# Design review: a nanobody against the Moniliophthora roreri proteinase propeptide

Target, the proteinase propeptide from Moniliophthora roreri (possibly a single domain of it): MSDSYIVTFREGVDITPYIEEVNNNGGQVTHIFTTVLNGFSAIIPSGFVPVLQELGADDGILIEEDGIVTIT

Starting nanobody (VHH): QVQLVESGGGLVQPGGSLRLSCAASGFTFSNSAMSWVRQAPGEGFEWVSSINRDGRIFDGDSAKGRFTTSRDDAKNTLYLQMSNLQPEDTGVYYCATVTRLGDGPKTLSWGQGTQVTVSS

Predicted structure:
Amino acid sequence: MSDSYIVTFREGVDITPYIEEVNNNGGQVTHIFTTVLNGFSAIIPSGFVPVLQELGADDGILIEEDGIVTIT
Amino acid sequence: QVQLVESGGGLVQPGGSLRLSCAASGFTFSNSAMSWVRQAPGEGFEWVSSINRDGRIFDGDSAKGRFTTSRDDAKNTLYLQMSNLQPEDTGVYYCATVTRLGDGPKTLSWGQGTQVTVSS
């Protein structure tokens, strides 16, 4: 199952490659943050989440479930 | 160098079972998350499941209820037990992990894949 996530990085990081990785691996970037946070929100397949975490580890990636995701 | 070698694929009838293995070397397997990814001909990659270093499993939609992912850190081996296979499970199954050699960037490393064919 794919859930919604908030993905953020250290200030100054070019997030475009990460957006591409999400979109190319079965996810869907839904919002790109422009002013407060360096990151994006996205729907991400659960199997890809740990991979994305590892890919961005040097860039200060933080992946959190979106708190407004449907409760089931 | 990083080496990932998948095995255990083959031809199976619908409803059948297969166990895939991925032998890993060239990196510290026990510190790495490991993944199974599949691709049908002409399709994009589908992330089947991942397993963290502590054994927590992240299943994709295709894996839930039918596939079990496990790892044996002593043998540097990742496993995928597949059951109740259907024709839509046909494809090449890859083992994947994120690695970094030296001071370079982290990259996704893939094996050569093993073919799974589900057909009557």

The site, as eventually modelled, was mostly helical. Target residues Glu21, Ser46, Gly47, Phe48, Pro50, Val51, Glu54 and Leu55 lay in helices, and Met1, Asn25, Ala57 and Asp58 in loops. The starting nanobody had no reliable placement on the target.

All structures and outcomes here were computed rather than measured, with each effect drawn from a comparison of predicted interfaces. Each candidate was made from the best design up to that point, called the parent, and judged against it. Replacements were always in the binder, and numbering runs sequentially along each chain, not by an antibody scheme.

## Tyrosine in place of Arg100

With tyrosine in place of Arg100 in CDR3, predicted binding dropped. A flexible, positive side chain became a neutral aromatic one, but neither design docked reliably, so contacts could not explain the loss. Arg100 stayed.

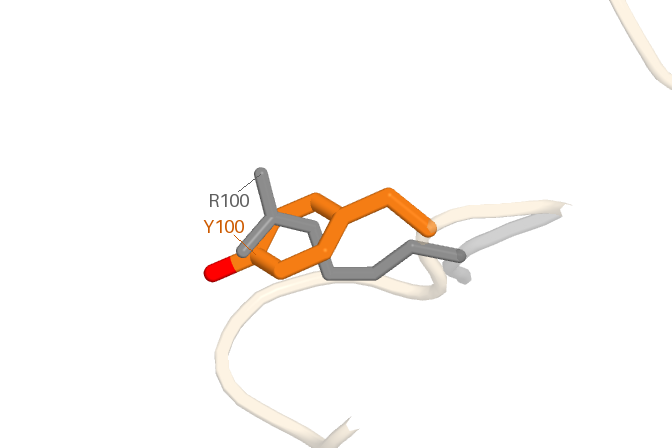
Tyrosine (orange) in place of Arg100 (gray), with the old binder laid onto the new pose and no target residue (blue in other close-ups) near enough to draw. Here and below, any dashes link polar atoms that lie close in one sampled model; a bond that most other predictions lack is treated as absent in the text.

## Valine in place of Ser50

The candidate with valine in place of Ser50 in CDR2 was predicted to bind less tightly than the parent. Valine is bulkier than serine and lacks its hydrogen-bonding hydroxyl, but without a dependable pose the cause remained open. Serine was kept.

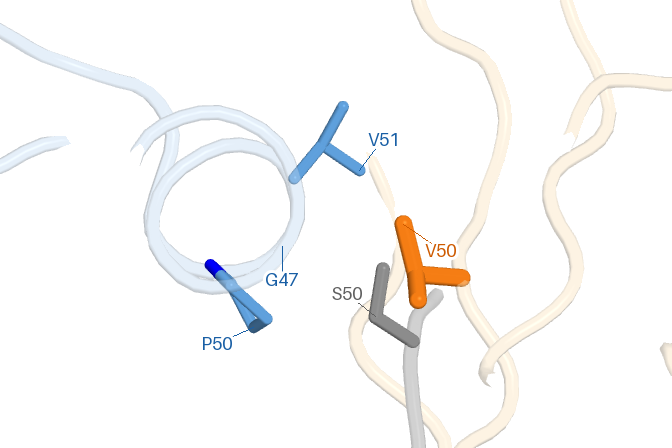
Valine in place of Ser50, with target Gly47, Pro50 and Val51.

## Phenylalanine, arginine, phenylalanine and histidine in place of Ala33, Ser35, Asp59 and Leu108

This candidate put phenylalanine in place of Ala33 and arginine in place of Ser35 in CDR1, phenylalanine in place of Asp59 in CDR2, and histidine in place of Leu108 in CDR3. It lost on predicted affinity and was set aside. Its placement was as uncertain as the parent's, and no single replacement could be blamed.

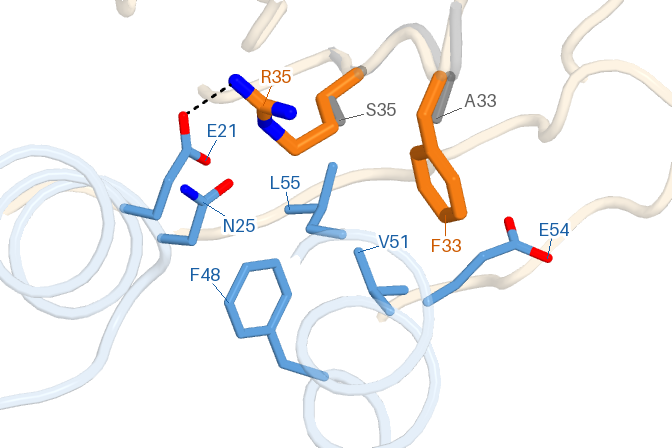
Phenylalanine in place of Ala33 and arginine in place of Ser35, with the old binder laid onto the new pose, beside target Glu21, Asn25, Phe48, Val51, Glu54 and Leu55.

## Phenylalanine, threonine, phenylalanine and valine in place of Ser35, Phe58, Val98 and Leu108

With phenylalanine in place of both Ser35 (CDR1) and Val98 (CDR3), threonine in place of Phe58 (CDR2) and valine in place of Leu108 (CDR3), modelled binding moved downward. Aromatic bulk shifted among the loops, but no trustworthy interface emerged to interpret. The parent stood.

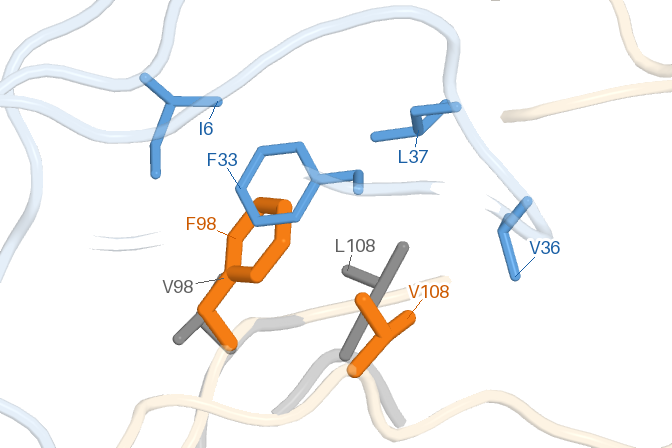
Phenylalanine in place of Val98 and valine in place of Leu108, with the old binder laid onto the new pose, beside target Ile6, Phe33, Val36 and Leu37.

## Glutamine, tyrosine, leucine and glutamine in place of Ser50, Asn52, Phe58 and Asp59

Given glutamine in place of both Ser50 and Asp59, tyrosine in place of Asn52 and leucine in place of Phe58, predicted binding fell. This reworking of CDR2 left the docking unresolved, so no contact accounted for the result. None of the replacements was kept.

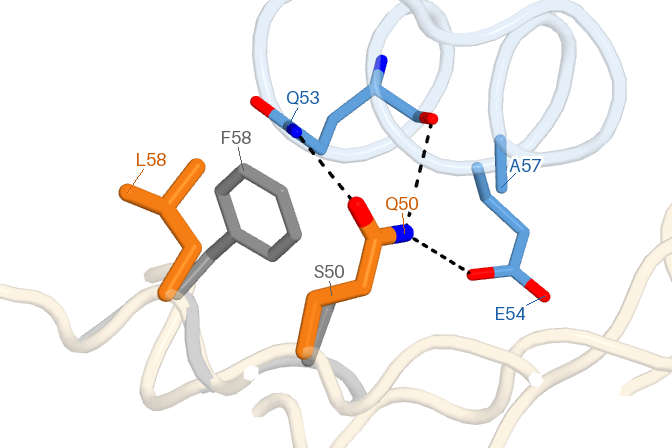
Glutamine in place of Ser50 and leucine in place of Phe58, with the old binder laid onto the new pose, beside target Gln53, Glu54 and Ala57.

## Glutamine in place of Ser50

With only glutamine in place of Ser50, the nanobody was expected to bind less tightly than the parent, and serine stayed. There was again no reliable pose. Since a longer polar residue and a branched nonpolar one had both lost ground here, serine's small size may have mattered.

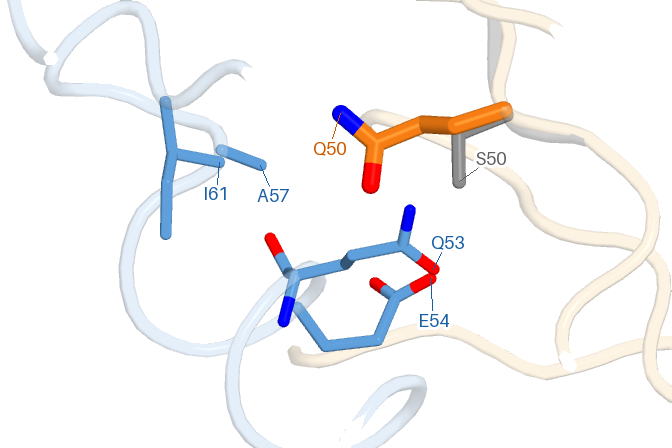
Glutamine in place of Ser50, with the old binder laid onto the new pose, beside target Gln53, Glu54, Ala57 and Ile61.

## Arginine in place of Lys106

The candidate with arginine in place of Lys106 in CDR3 won on predicted affinity and became the parent. The nanobody now took a credible pose, in which Arg106 lay against target Leu55, Ala57 and Asp58 and formed a salt bridge with that aspartate.

Lysine is also positive, so charge alone did not explain the gain. Arginine's flat guanidinium group can offer a carboxylate paired hydrogen bonds while resting on neighbouring residues, which plausibly suited this junction of helix and loop.

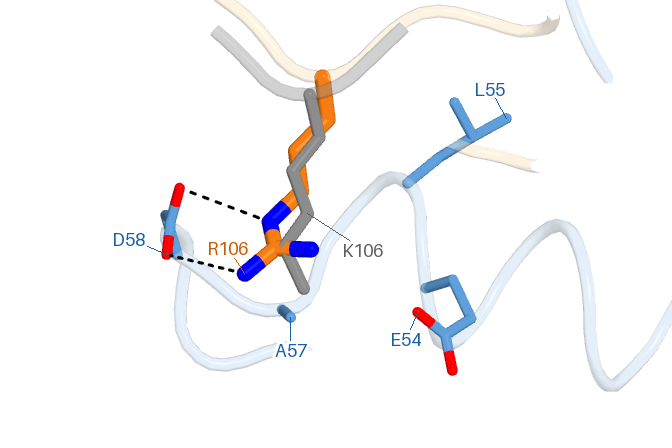
Arginine in place of Lys106, with target Glu54, Leu55, Ala57 and Asp58.

## Leucine, glycine, serine and arginine in place of Ser35, Phe58, Arg106 and Thr107

With leucine in place of Ser35, glycine in place of Phe58, serine in place of Arg106 and arginine in place of its CDR3 neighbour Thr107, computed binding moved sharply downward. The defined pose was lost, and the candidate was discarded.

In the parent, Ser35 had only grazed target Gly47 and Val51, as Thr107 had target Leu55. Firmer contacts came from Phe58, against target Pro50, and from Arg106, bridged to target Asp58. Removing that ring and that salt bridge was a likely cause, though the effects could not be separated.

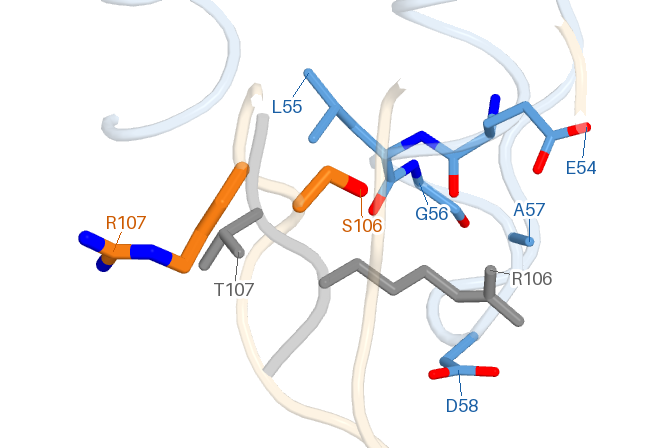
Serine in place of Arg106 and arginine in place of Thr107, laid onto the parent's pose, with target Glu54, Leu55, Gly56, Ala57 and Asp58.

## Valine in place of Ala33

With valine in place of Ala33 in CDR1, predicted binding rose, and the replacement was carried forward. Alanine had scarcely reached target Pro50 and Glu54, whereas valine sat against both. Its two extra methyl groups probably filled a gap beside these residues, which lay about a helical turn apart.

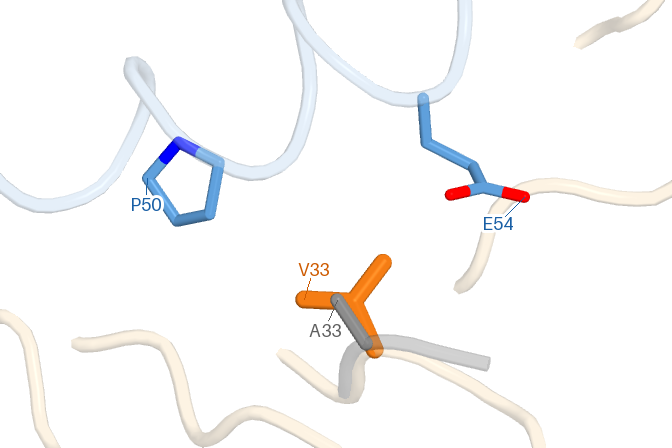
Valine in place of Ala33, with target Pro50 and Glu54.

## Tyrosine in place of Phe58

The candidate with tyrosine in place of Phe58 in CDR2 was predicted to bind about as tightly as the parent, which was retained. Both rings rested on target Pro50. Aromatic faces pair well with proline, and the added hydroxyl apparently contributed little.

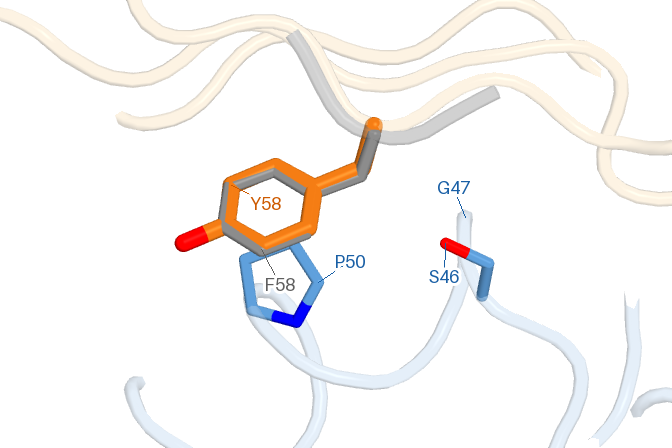
Tyrosine in place of Phe58, with target Ser46, Gly47 and Pro50.

## Isoleucine in place of Leu108

With isoleucine in place of Leu108 in CDR3, the candidate won on modelled affinity and became the parent. Leucine had brushed target Glu21, Val51 and Leu55. Isoleucine packed against the latter two, and binder Val98 also gained packing against target Val51. The isomers are equal in size, so branching nearer the backbone seems to have given a better fit to this hydrophobic patch.

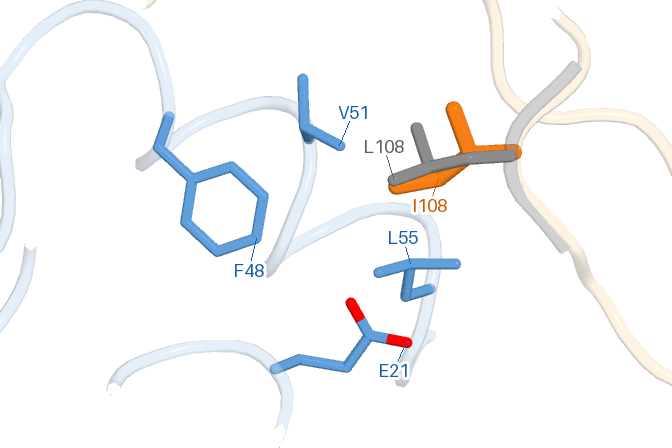
Isoleucine in place of Leu108, with target Glu21, Phe48, Val51 and Leu55.

## Tyrosine in place of Asn52

With tyrosine in place of Asn52 in CDR2, predicted binding moved downward, and asparagine stayed. Tyrosine turned a marginal contact with target Pro50 into real packing, and binder Ser50 also came to lie against that proline. These contacts did not explain the loss: more contact did not ensure a better prediction.

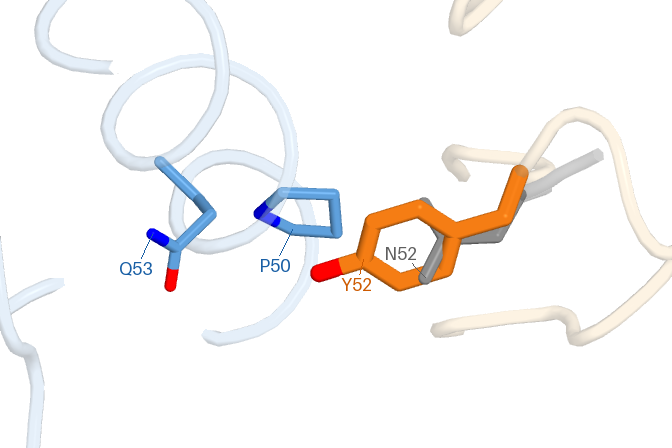
Tyrosine in place of Asn52, with target Pro50 and Gln53.

## Tyrosine in place of Arg106

Given tyrosine in place of Arg106, predicted binding dropped steeply, and arginine was kept. Tyrosine still packed against target Leu55 and Ala57, but it lost the salt bridges that arginine by then made with target Glu54 and Asp58, along with the packing on that aspartate. New packing between binder Ser50 and target Gly47 did not compensate. This single replacement suggested that pairing with the acids was much of arginine's value.

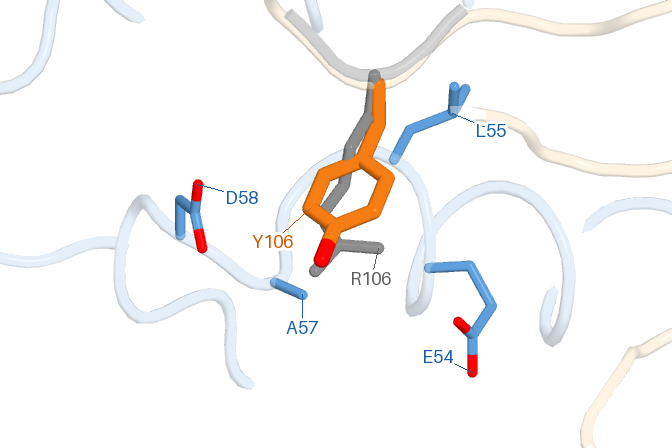
Tyrosine in place of Arg106, with target Glu54, Leu55, Ala57 and Asp58.

## Tyrosine in place of Ser50

The candidate with tyrosine in place of Ser50 was computed to bind less tightly than the parent and was not kept. Serine's hydrogen bond to the backbone of target Gly47 gave way to packing against target Pro50 and Val51.

The effects spread. Binder Arg106 gained a hydrogen bond to the backbone of target Glu54, and binder Ile108 reached target Phe48. However, binder Val33, Val98 and Arg106 lost their packing against target Pro50, Val51 and Ala57, respectively. The large ring probably shifted the whole fit, consistent with a preference for a small residue here.

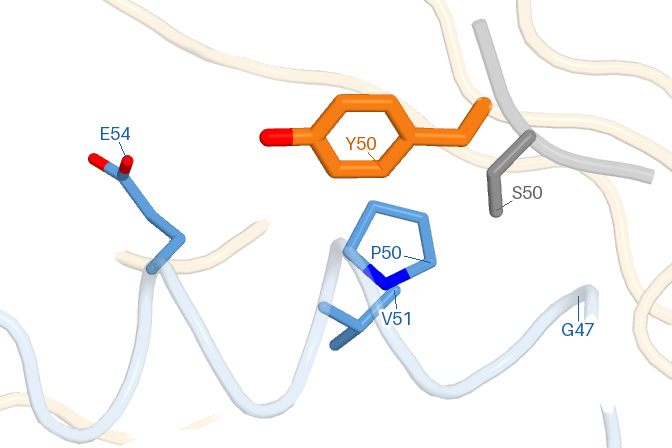
Tyrosine in place of Ser50, with target Gly47, Pro50, Val51 and Glu54.

## Glutamine, tyrosine, arginine and methionine in place of Phe58, Asp59, Val98 and Ile108

This candidate had glutamine in place of Phe58 and tyrosine in place of Asp59 in CDR2, with arginine in place of Val98 and methionine in place of Ile108 in CDR3. It lost heavily on predicted affinity, no longer docked reliably and was set aside.

The parent's Asp59 had only skimmed target Ser46, but Phe58 had covered target Pro50, Val98 had met target Val51, Glu54 and Leu55, and Ile108 had shared the target's Val51 and Leu55. Putting polar and charged groups into this largely hydrophobic contact was a plausible cause, although no replacement was isolated.

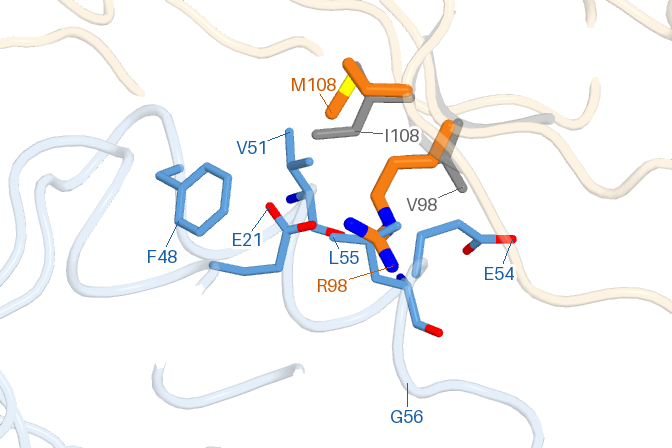
Arginine in place of Val98 and methionine in place of Ile108, laid onto the parent's pose, with target Glu21, Phe48, Val51, Glu54, Leu55 and Gly56.

## Tyrosine, lysine, arginine and serine in place of Phe58, Arg100, Leu101 and Thr107

With tyrosine in place of Phe58 and, in CDR3, lysine in place of Arg100, arginine in place of Leu101 and serine in place of Thr107, modelled binding moved upward. All four were carried forward.

Before and after, binder position 58 rested on target Pro50, position 100 formed a salt bridge with target Asp58, position 101 made no lasting contact, and position 107 grazed target Leu55. Binder Arg106 lost its packing against target Asp58 but kept the salt bridge. The contacts therefore left the gain unexplained. Extra positive charge near an acidic surface may have helped, but no replacement could be credited, and Tyr58 alone had tied on an earlier parent.

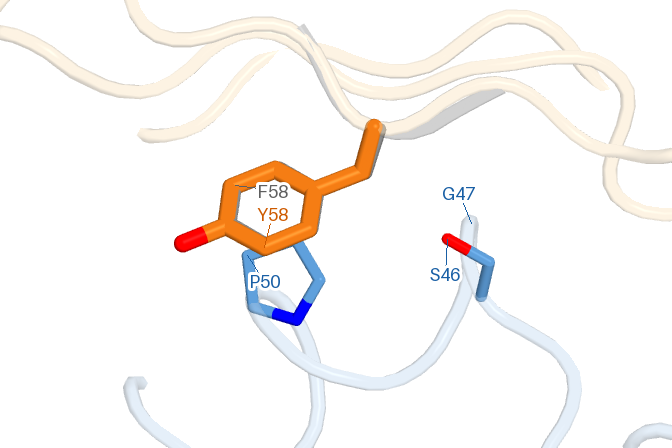
Tyrosine in place of Phe58, with target Ser46, Gly47 and Pro50.

## The resulting design

That candidate was the best overall: QVQLVESGGGLVQPGGSLRLSCAASGFTFSNSVMSWVRQAPGEGFEWVSSINRDGRIYDGDSAKGRFTTSRDDAKNTLYLQMSNLQPEDTGVYYCATVTKRGDGPRSISWGQGTQVTVSS

It carried Val33, Tyr58, Lys100, Arg101, Arg106, Ser107 and Ile108. Its predicted binding was far better than the starting nanobody's, and its interface was modelled with moderate confidence.

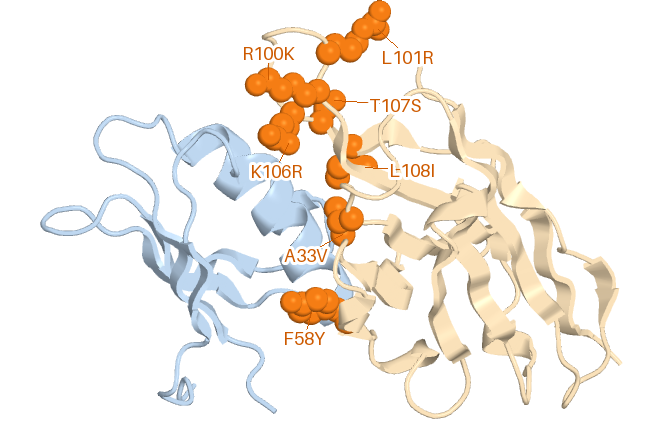
The whole final complex, with the target pale blue, the binder pale orange and the side chains that differ from the start as orange spheres.

## What this target wants from a binder

The predictions favored a compact hydrophobic contact over target Pro50, Val51 and Leu55. Beta-branched side chains served well, with binder Val33 on the proline and Val98 and Ile108 on the other two. An aromatic ring at binder position 58, either phenylalanine or tyrosine, also covered the proline.

Beside that patch, they favored positive side chains facing target Glu54 and Asp58. The clearest case was arginine at binder position 106, which bridged both acids and outperformed lysine and tyrosine. Binder Arg53 also paired with target Glu54, and binder Lys100 with target Asp58.

At binder position 50, they favored a small serine, hydrogen-bonded to the backbone of target Gly47. The framework took part too, though it was never varied: Trp47 hydrogen-bonded to target Asn25 and packed against it and target Gly47, Phe48 and Val51, while Lys64 lay against target Met1.

The predictions argued against larger residues at binder position 50 and against tyrosine at 52, 100 or 106. On the weaker evidence of combined replacements, they also discouraged removing the ring at 58 or placing a charge at 98.